# Mutating a nanobody against a DUF3037 protein

The target is a DUF3037 domain-containing protein from Burkholderiales.

Target sequence: MTALPESSLRYDYAIVRVVPRVERGEFMNVGVIVLCGPANFLACSFEYNRDRLRALDPQLDMDMLDNSLNAFRSACVKGDNSNSRSLRNVFDFLVATRSAVLQVSPVHSGFSRQIDTVVESLMARFVRLP

Starting nanobody, numbered sequentially along the chain: QVQLVESGGGLVQAGGSLRLSCAASGFTSSFRETWWYRQAPGKEREWVAAINSGGSSTWYADSVKGRFTISRDNAKNTVYLQMNSLKPEDTAVYYCNVVEFIPRRANREYWGQGTQVTVSA

Here is the predicted structure of the unmutated complex.
């Protein structure tokens, strides 16, 4: 059993957004990506409701969305995590995502004593409906 | 020790249904994503479906959308793949793949041994 560090560690995060029509500036938050170099931690999580997305834009290409999110998840999950620089490279690549339906928010920072709780905390705050 | 135990495969006629299970034990973190893959004879392994850690989001390959449903029961630590309207081209060995995110360690990837699904014409 490996204990997590008790001291606060700085993490970077961004919010993954579905943007059906860039010119309209409307979007829905659908996930988060979190990097904590000191903890050698890179993770993402997604959650969205297809009915809400269809309400936002009835013509949204759900297959393109699904494929884009799967590619994002695959790169995050299976990217090189052998050291903190490799994780930073994967994070930087993913947060620069600009596709037909996906954009990523600006990068923000926070602090946590338990990094393994951060993804769910951000999901609850920014992605899930209250 | 981490273990993934797949079950539910078998022989079924076209149009039939099967439910695959992937029972997981021995994990140290609850933040895990589960993916189903399949591999037909002479073909490369291909992705079929995925489910996030909480079970609220699911993804499917185009070839199975509308016919397959992935779900999870966190109380039983088990992920299911419900396969309906099966076709002969669904014949393959189906594999459960779990990725575990653990701070201060490389992401851990685990594969089950596979379960055979055979769909007869």

All structures and outcomes here are computed predictions, untested by experiment.

## 1. F31Y

What would you expect from F31Y in the binder's CDR1? The starting design has no reliable pose, so F31's contacts are unknown.

Prediction: Weaker binding. The mutant has no reliable pose either, leaving the drop unexplained.

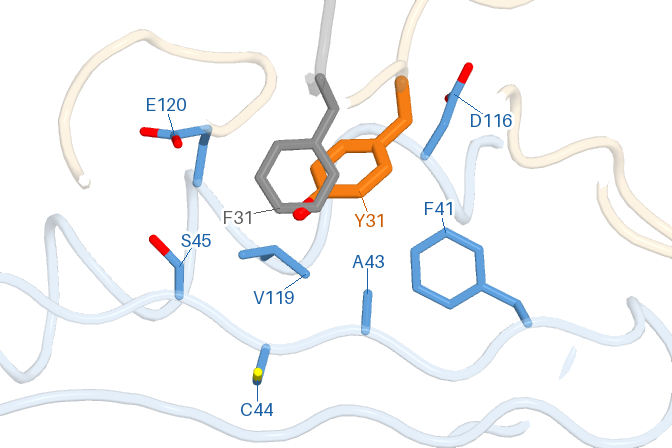
F31Y near target F41 and V119, with the old side chain gray, the new one orange and target residues blue. Dashes in these pictures mark polar contacts in a single prediction; the description keeps to bonds found in a majority of the models.

## 2. N107D

Would N107D, at a CDR3 position whose contacts are also unknown, give a firmer predicted hold?

Prediction: No, a looser one. Again no dependable pose explains why, and the start remains the running best.

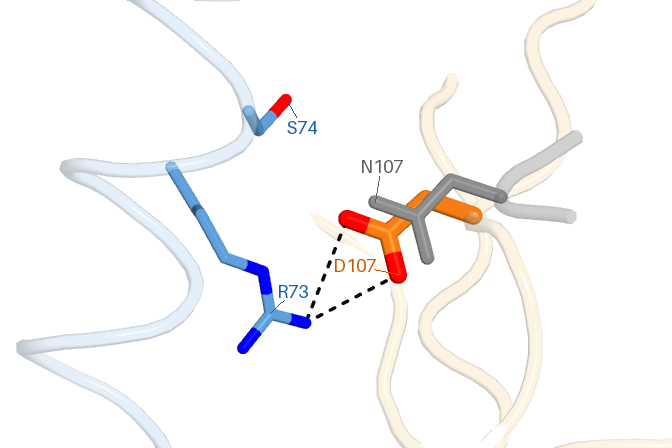
N107D near target R73 and S74, with the old binder laid onto the new pose.

## 3. F31I

Is F31I, which replaces the aromatic ring with a branched chain, bad news for predicted binding?

Prediction: No, it's very good news, and this becomes the running best. The binder now docks convincingly, with I31 against target V119. An aliphatic side chain probably fits this hydrophobic spot better than a ring.

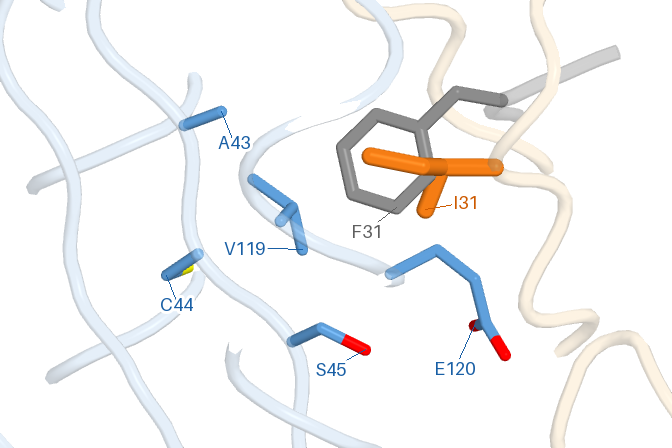
F31I near target A43 and V119.

## 4. G54R+P103V

Is G54R+P103V expected to enhance or reduce affinity? G54 in CDR2 has no lasting contact, while P103 in CDR3 rests on target F41, I115 and D116.

Prediction: Greatly reduce it. The pose becomes uncertain. Losing proline's rigid fit may be responsible, though neither mutation is tried alone.

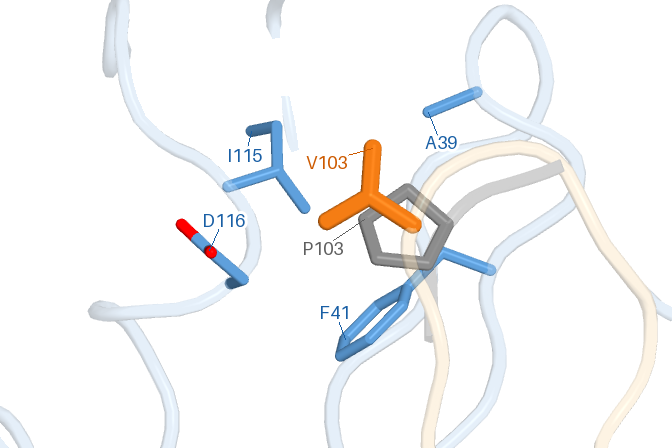
P103V near target F41, I115 and D116.

## 5. E33D+G54R

Does E33D+G54R give better predicted affinity than the running best? E33 in CDR1 hydrogen-bonds to the backbone of target F46, and G54 has no steady partner.

Prediction: Yes, far better, and both mutations carry forward. D33 forms a salt bridge with target R73. R54 forms one with target E47, while lying against the target's like-charged R128. Binder W35, N52 and W59 gain hydrogen bonds to target N70, the F46 backbone and Y48, respectively. The charge pairs plausibly anchor both loops, but the credit can't be divided.

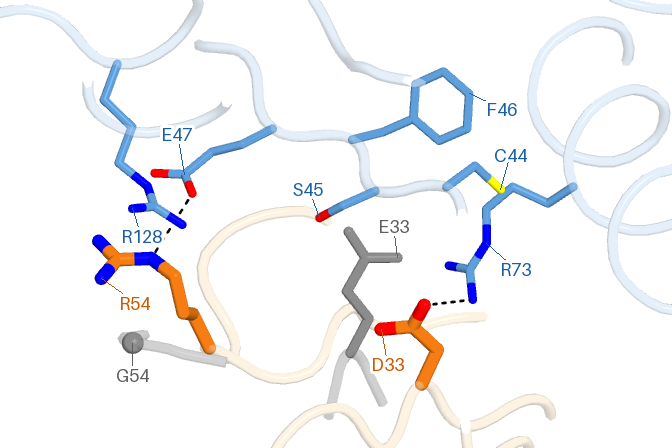
E33D+G54R near target F46, E47, R73 and R128.

## 6. R54D

Is predicted binding gained or reduced with R54D? R54 pairs with target E47 and sits against target R128.

Prediction: Sharply reduced, with no trustworthy pose. Aspartate likely turns the attraction to E47 into repulsion, which the nearby positive R128 apparently can't offset.

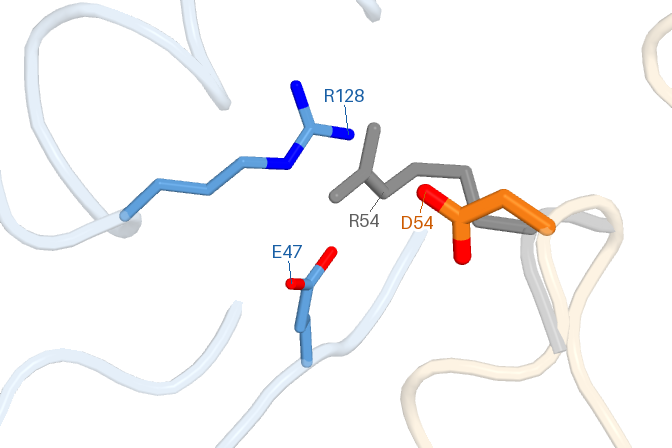
R54D laid onto the earlier pose, near target E47 and R128.

## 7. N52L+R104K

What should we expect from N52L+R104K? N52 in CDR2 hydrogen-bonds to the backbone of target F46. R104 in CDR3 touches target A39, and their backbones share a hydrogen bond.

Prediction: Much weaker binding, and no clear pose. Leucine's side chain can't make asparagine's hydrogen bond, a plausible cause, although R104K may contribute.

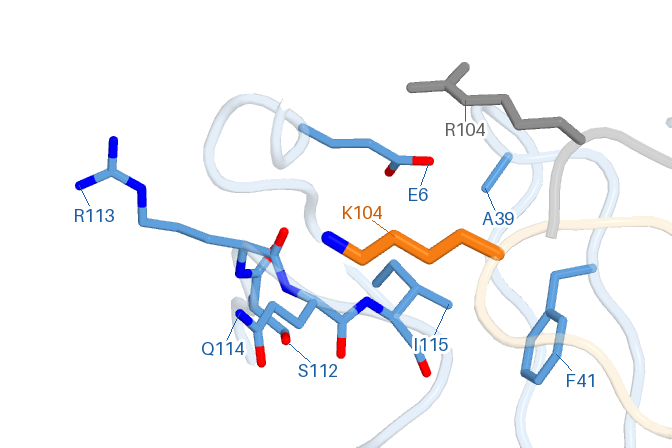
R104K laid onto the earlier pose, near target A39 and F41.

## 8. S56P+F101W

With S56P+F101W, would the modelled binder hold on more firmly? S56 in CDR2 hydrogen-bonds to target E47, and F101 in CDR3 nestles against target F41, A43 and V77.

Prediction: No, far less firmly, and the pose is unreliable. Proline removes a hydroxyl and constrains the loop, while tryptophan may overfill the hydrophobic patch. Either could be responsible.

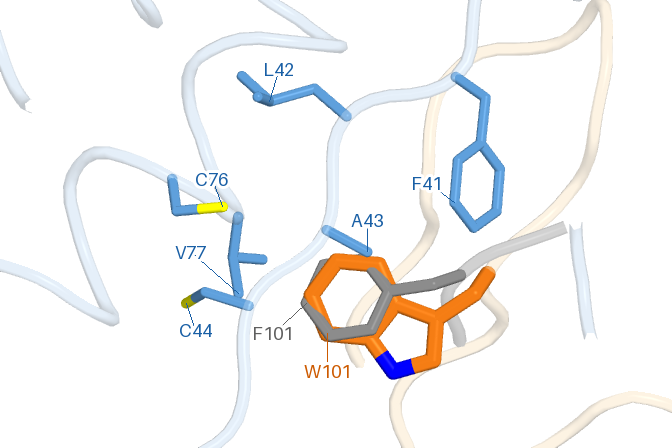
F101W near target F41, A43 and V77.

## 9. T58S+R105V

Is T58S+R105V bad news for computed binding? T58 in CDR2 hydrogen-bonds through its backbone to target R50, while R105 in CDR3 grazes target A39 and N40.

Prediction: Neither good nor bad, so the running best stands. S58 keeps the bond and V105 has no steady contact, suggesting that neither original side chain contributes much.

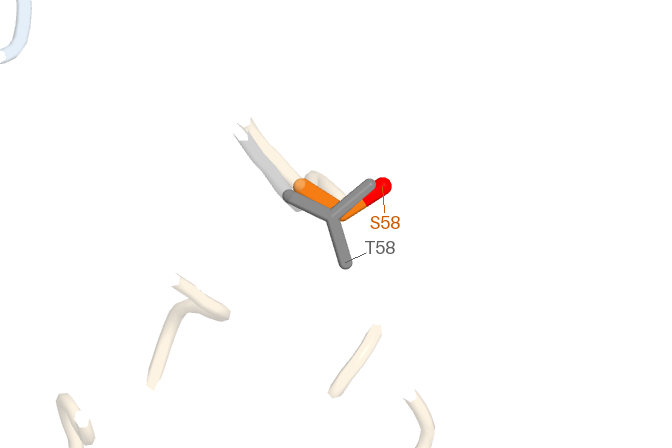
T58S, with no target residue close enough to draw.

## 10. R54Y

Is R54Y expected to raise or lower affinity? It replaces the arginine that contacts target E47 and R128.

Prediction: Lower it greatly. Y54 only brushes target E120 and R128, and binder Y60 and D62 lose hydrogen bonds to target D66 and N67. A new backbone bond from binder N107 to target N81 seems poor compensation for these and the missing salt bridge.

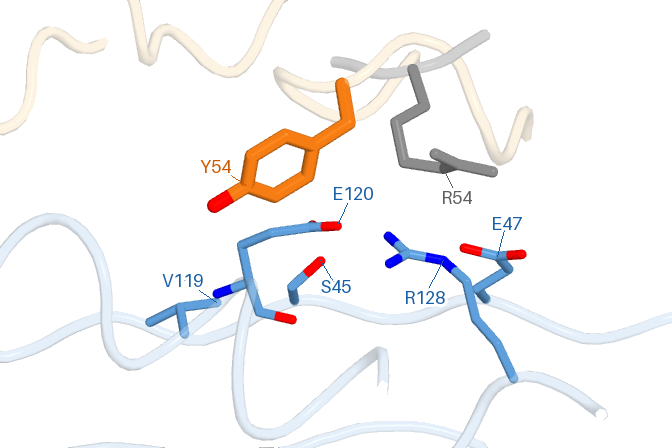
R54Y near target E47, E120 and R128.

## 11. S57D

Does S57D improve on the running best's predicted affinity? S57 in CDR2 hydrogen-bonds to the backbone of target Y48.

Prediction: No, affinity is far poorer, with no convincing pose. The added negative charge is probably unwelcome beside target E47.

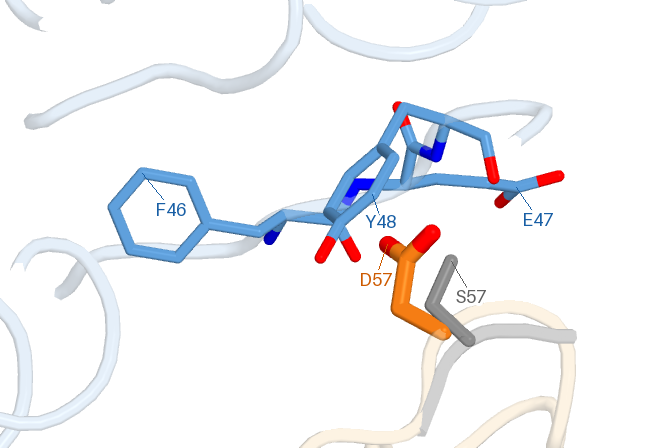
S57D laid onto the earlier pose, near target F46, E47 and Y48.

## 12. I51Q+S57D

Is modelled binding gained or lost with I51Q+S57D? In CDR2, I51 skims target R73, and S57 bonds to the backbone of target Y48.

Prediction: A large loss. Q51 has no lasting contact. D57 keeps the Y48 bond but presses against target E47, while binder S56 loses its hold on E47 and Y60 its bond to target D66. This supports charge repulsion as the reason.

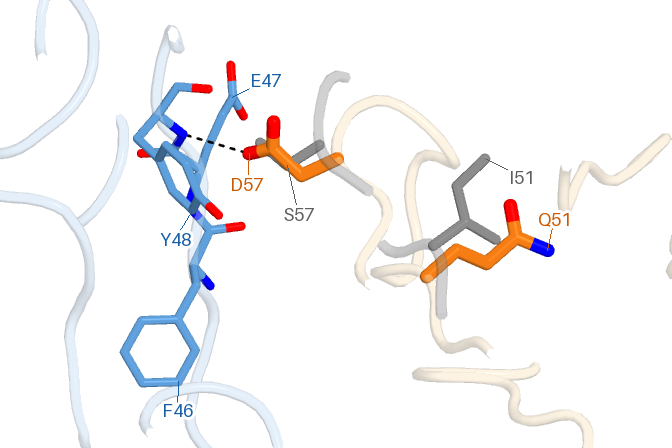
I51Q+S57D with target F46, E47 and Y48.

## 13. W35N

What would you expect if W35N were applied? W35 in CDR1 hydrogen-bonds to target N70 and lies against target R73 and V77.

Prediction: Stronger binding, and a new running best. N35 hydrogen-bonds to R73, and the binder's framework W47 takes over the bond to N70. Binder F101 reaches target C76, and the backbone of binder R105 bonds to target N81, though A106 stops packing there. The smaller polar side chain may let its neighbours settle closer.

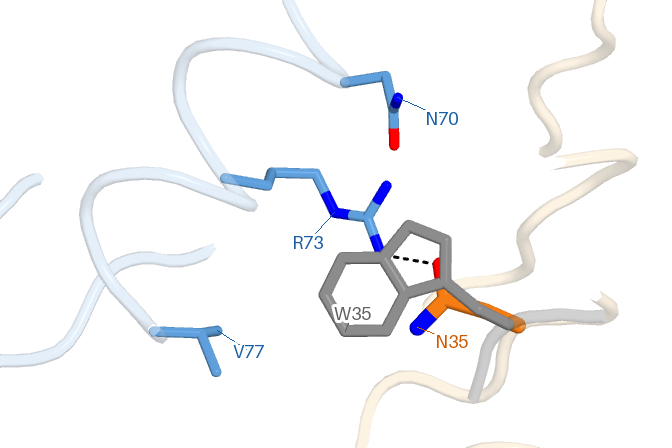
W35N near target N70, R73 and V77.

## 14. S30Y+R54L

Would S30Y+R54L tighten the predicted grip? S30 in CDR1 has no steady partner, while R54 still contacts target E47 and R128.

Prediction: No, it loosens greatly, leaving no reliable pose. Leucine can't form the salt bridge, which fits the other replacements of R54, but S30Y may share the blame.

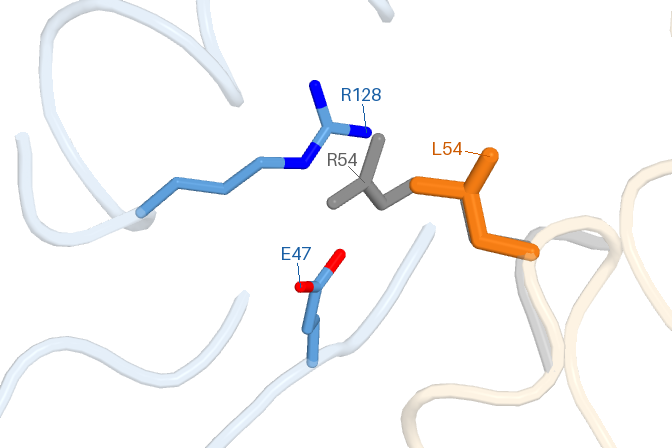
R54L laid onto the earlier pose, near target E47 and R128.

## 15. A106Y

Does A106Y spell bad news for predicted binding? A106 in CDR3 hydrogen-bonds through its backbone to target N81.

Prediction: No, nor good news, and it isn't kept. Y106 preserves the bond and adds contact with target S82, which apparently matters little.

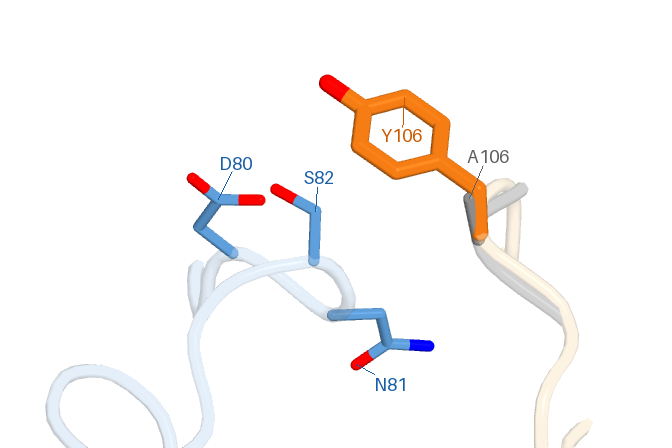
A106Y near target D80, N81 and S82.

## 16. I31L

Is I31L expected to enhance or reduce affinity? I31 in CDR1 leans on target V119.

Prediction: Neither, so isoleucine stays. L31 touches V119 too, suggesting that either branched aliphatic side chain will do.

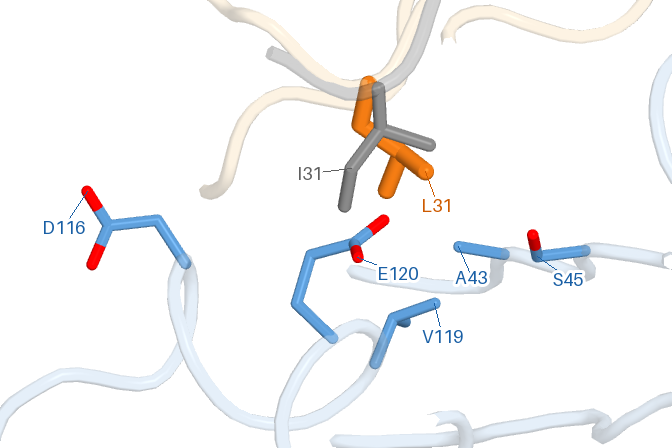
I31L near target A43 and V119.

## 17. S57A

Does S57A give better computed affinity than the running best? It removes the CDR2 hydroxyl that bonds to the backbone of target Y48.

Prediction: No, poorer. A57 only grazes target F46 and Y48, and binder R108 loses bonds to the backbones of target C76 and V77. Binder W59 and N107 gain contacts with target R73 and N81, but the lost hydrogen bonds seem to matter more.

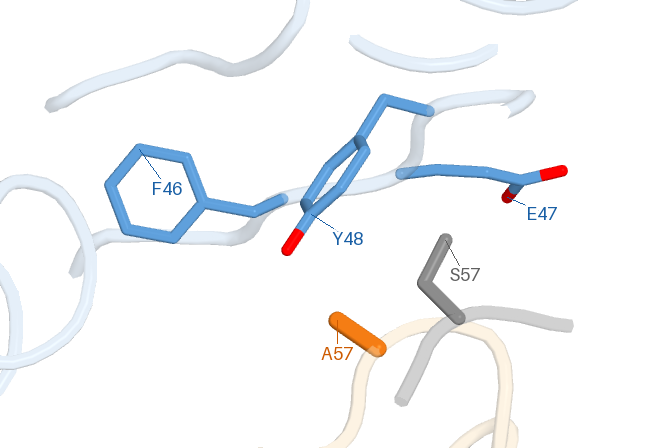
S57A near target F46, E47 and Y48.

## 18. E109Y

Is predicted binding gained or reduced with E109Y? E109 in CDR3 rests against target V77.

Prediction: Reduced. Y109 keeps that contact and adds a hydrogen bond to the V77 backbone, but binder W47 loses its bond to target N70. The bulkier ring may shift the binder unfavorably.

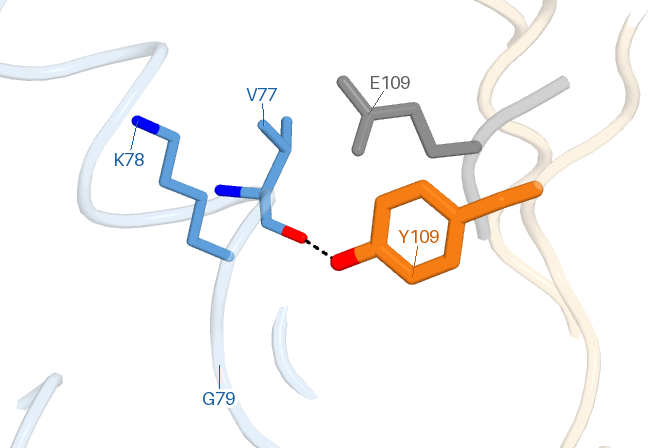
E109Y near target V77, K78 and G79.

## What this target wants

The best design overall is mutant 13, carrying F31I+E33D+W35N+G54R. It has a confidently modelled interface and is predicted to bind far better than the start.

Final sequence: QVQLVESGGGLVQAGGSLRLSCAASGFTSSIRDTNWYRQAPGKEREWVAAINSRGSSTWYADSVKGRFTISRDNAKNTVYLQMNSLKPEDTAVYYCNVVEFIPRRANREYWGQGTQVTVSA

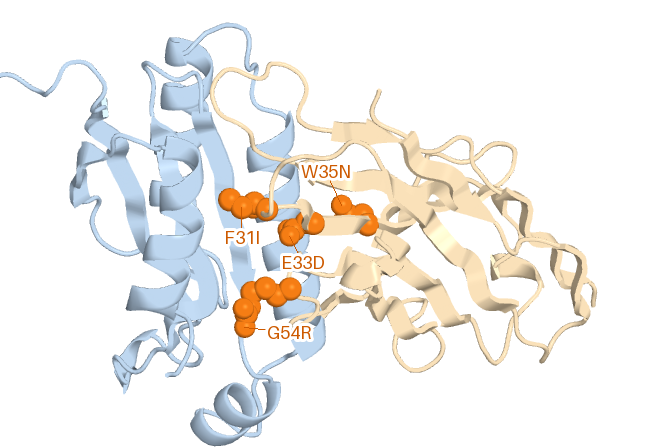
The final complex, with the target pale blue, the binder pale orange and the mutated side chains as orange spheres.

In CDR1, the predictions favor a branched aliphatic residue at 31 against target V119, and asparagine over tryptophan at 35. Aspartate at 33 pairs with target R73, although its contribution is never isolated.

In CDR2, they favor arginine at 54 for the salt bridge with target E47, and serine at 57 for the bond to the target's Y48 backbone. Binder N52 and S56 add hydrogen bonds along the same stretch, while W59 covers target F46, Y48 and L69.

In CDR3, F101 and P103 cover the hydrophobic surface around target F41 and look worth keeping, though each is changed only alongside another mutation. Positions 58, 105 and 106, which bond through their backbones, appear tolerant.

The predictions argue against aromatic rings at 31, losing the positive charge at 54, an acid or a missing hydroxyl at 57, and tyrosine at 109.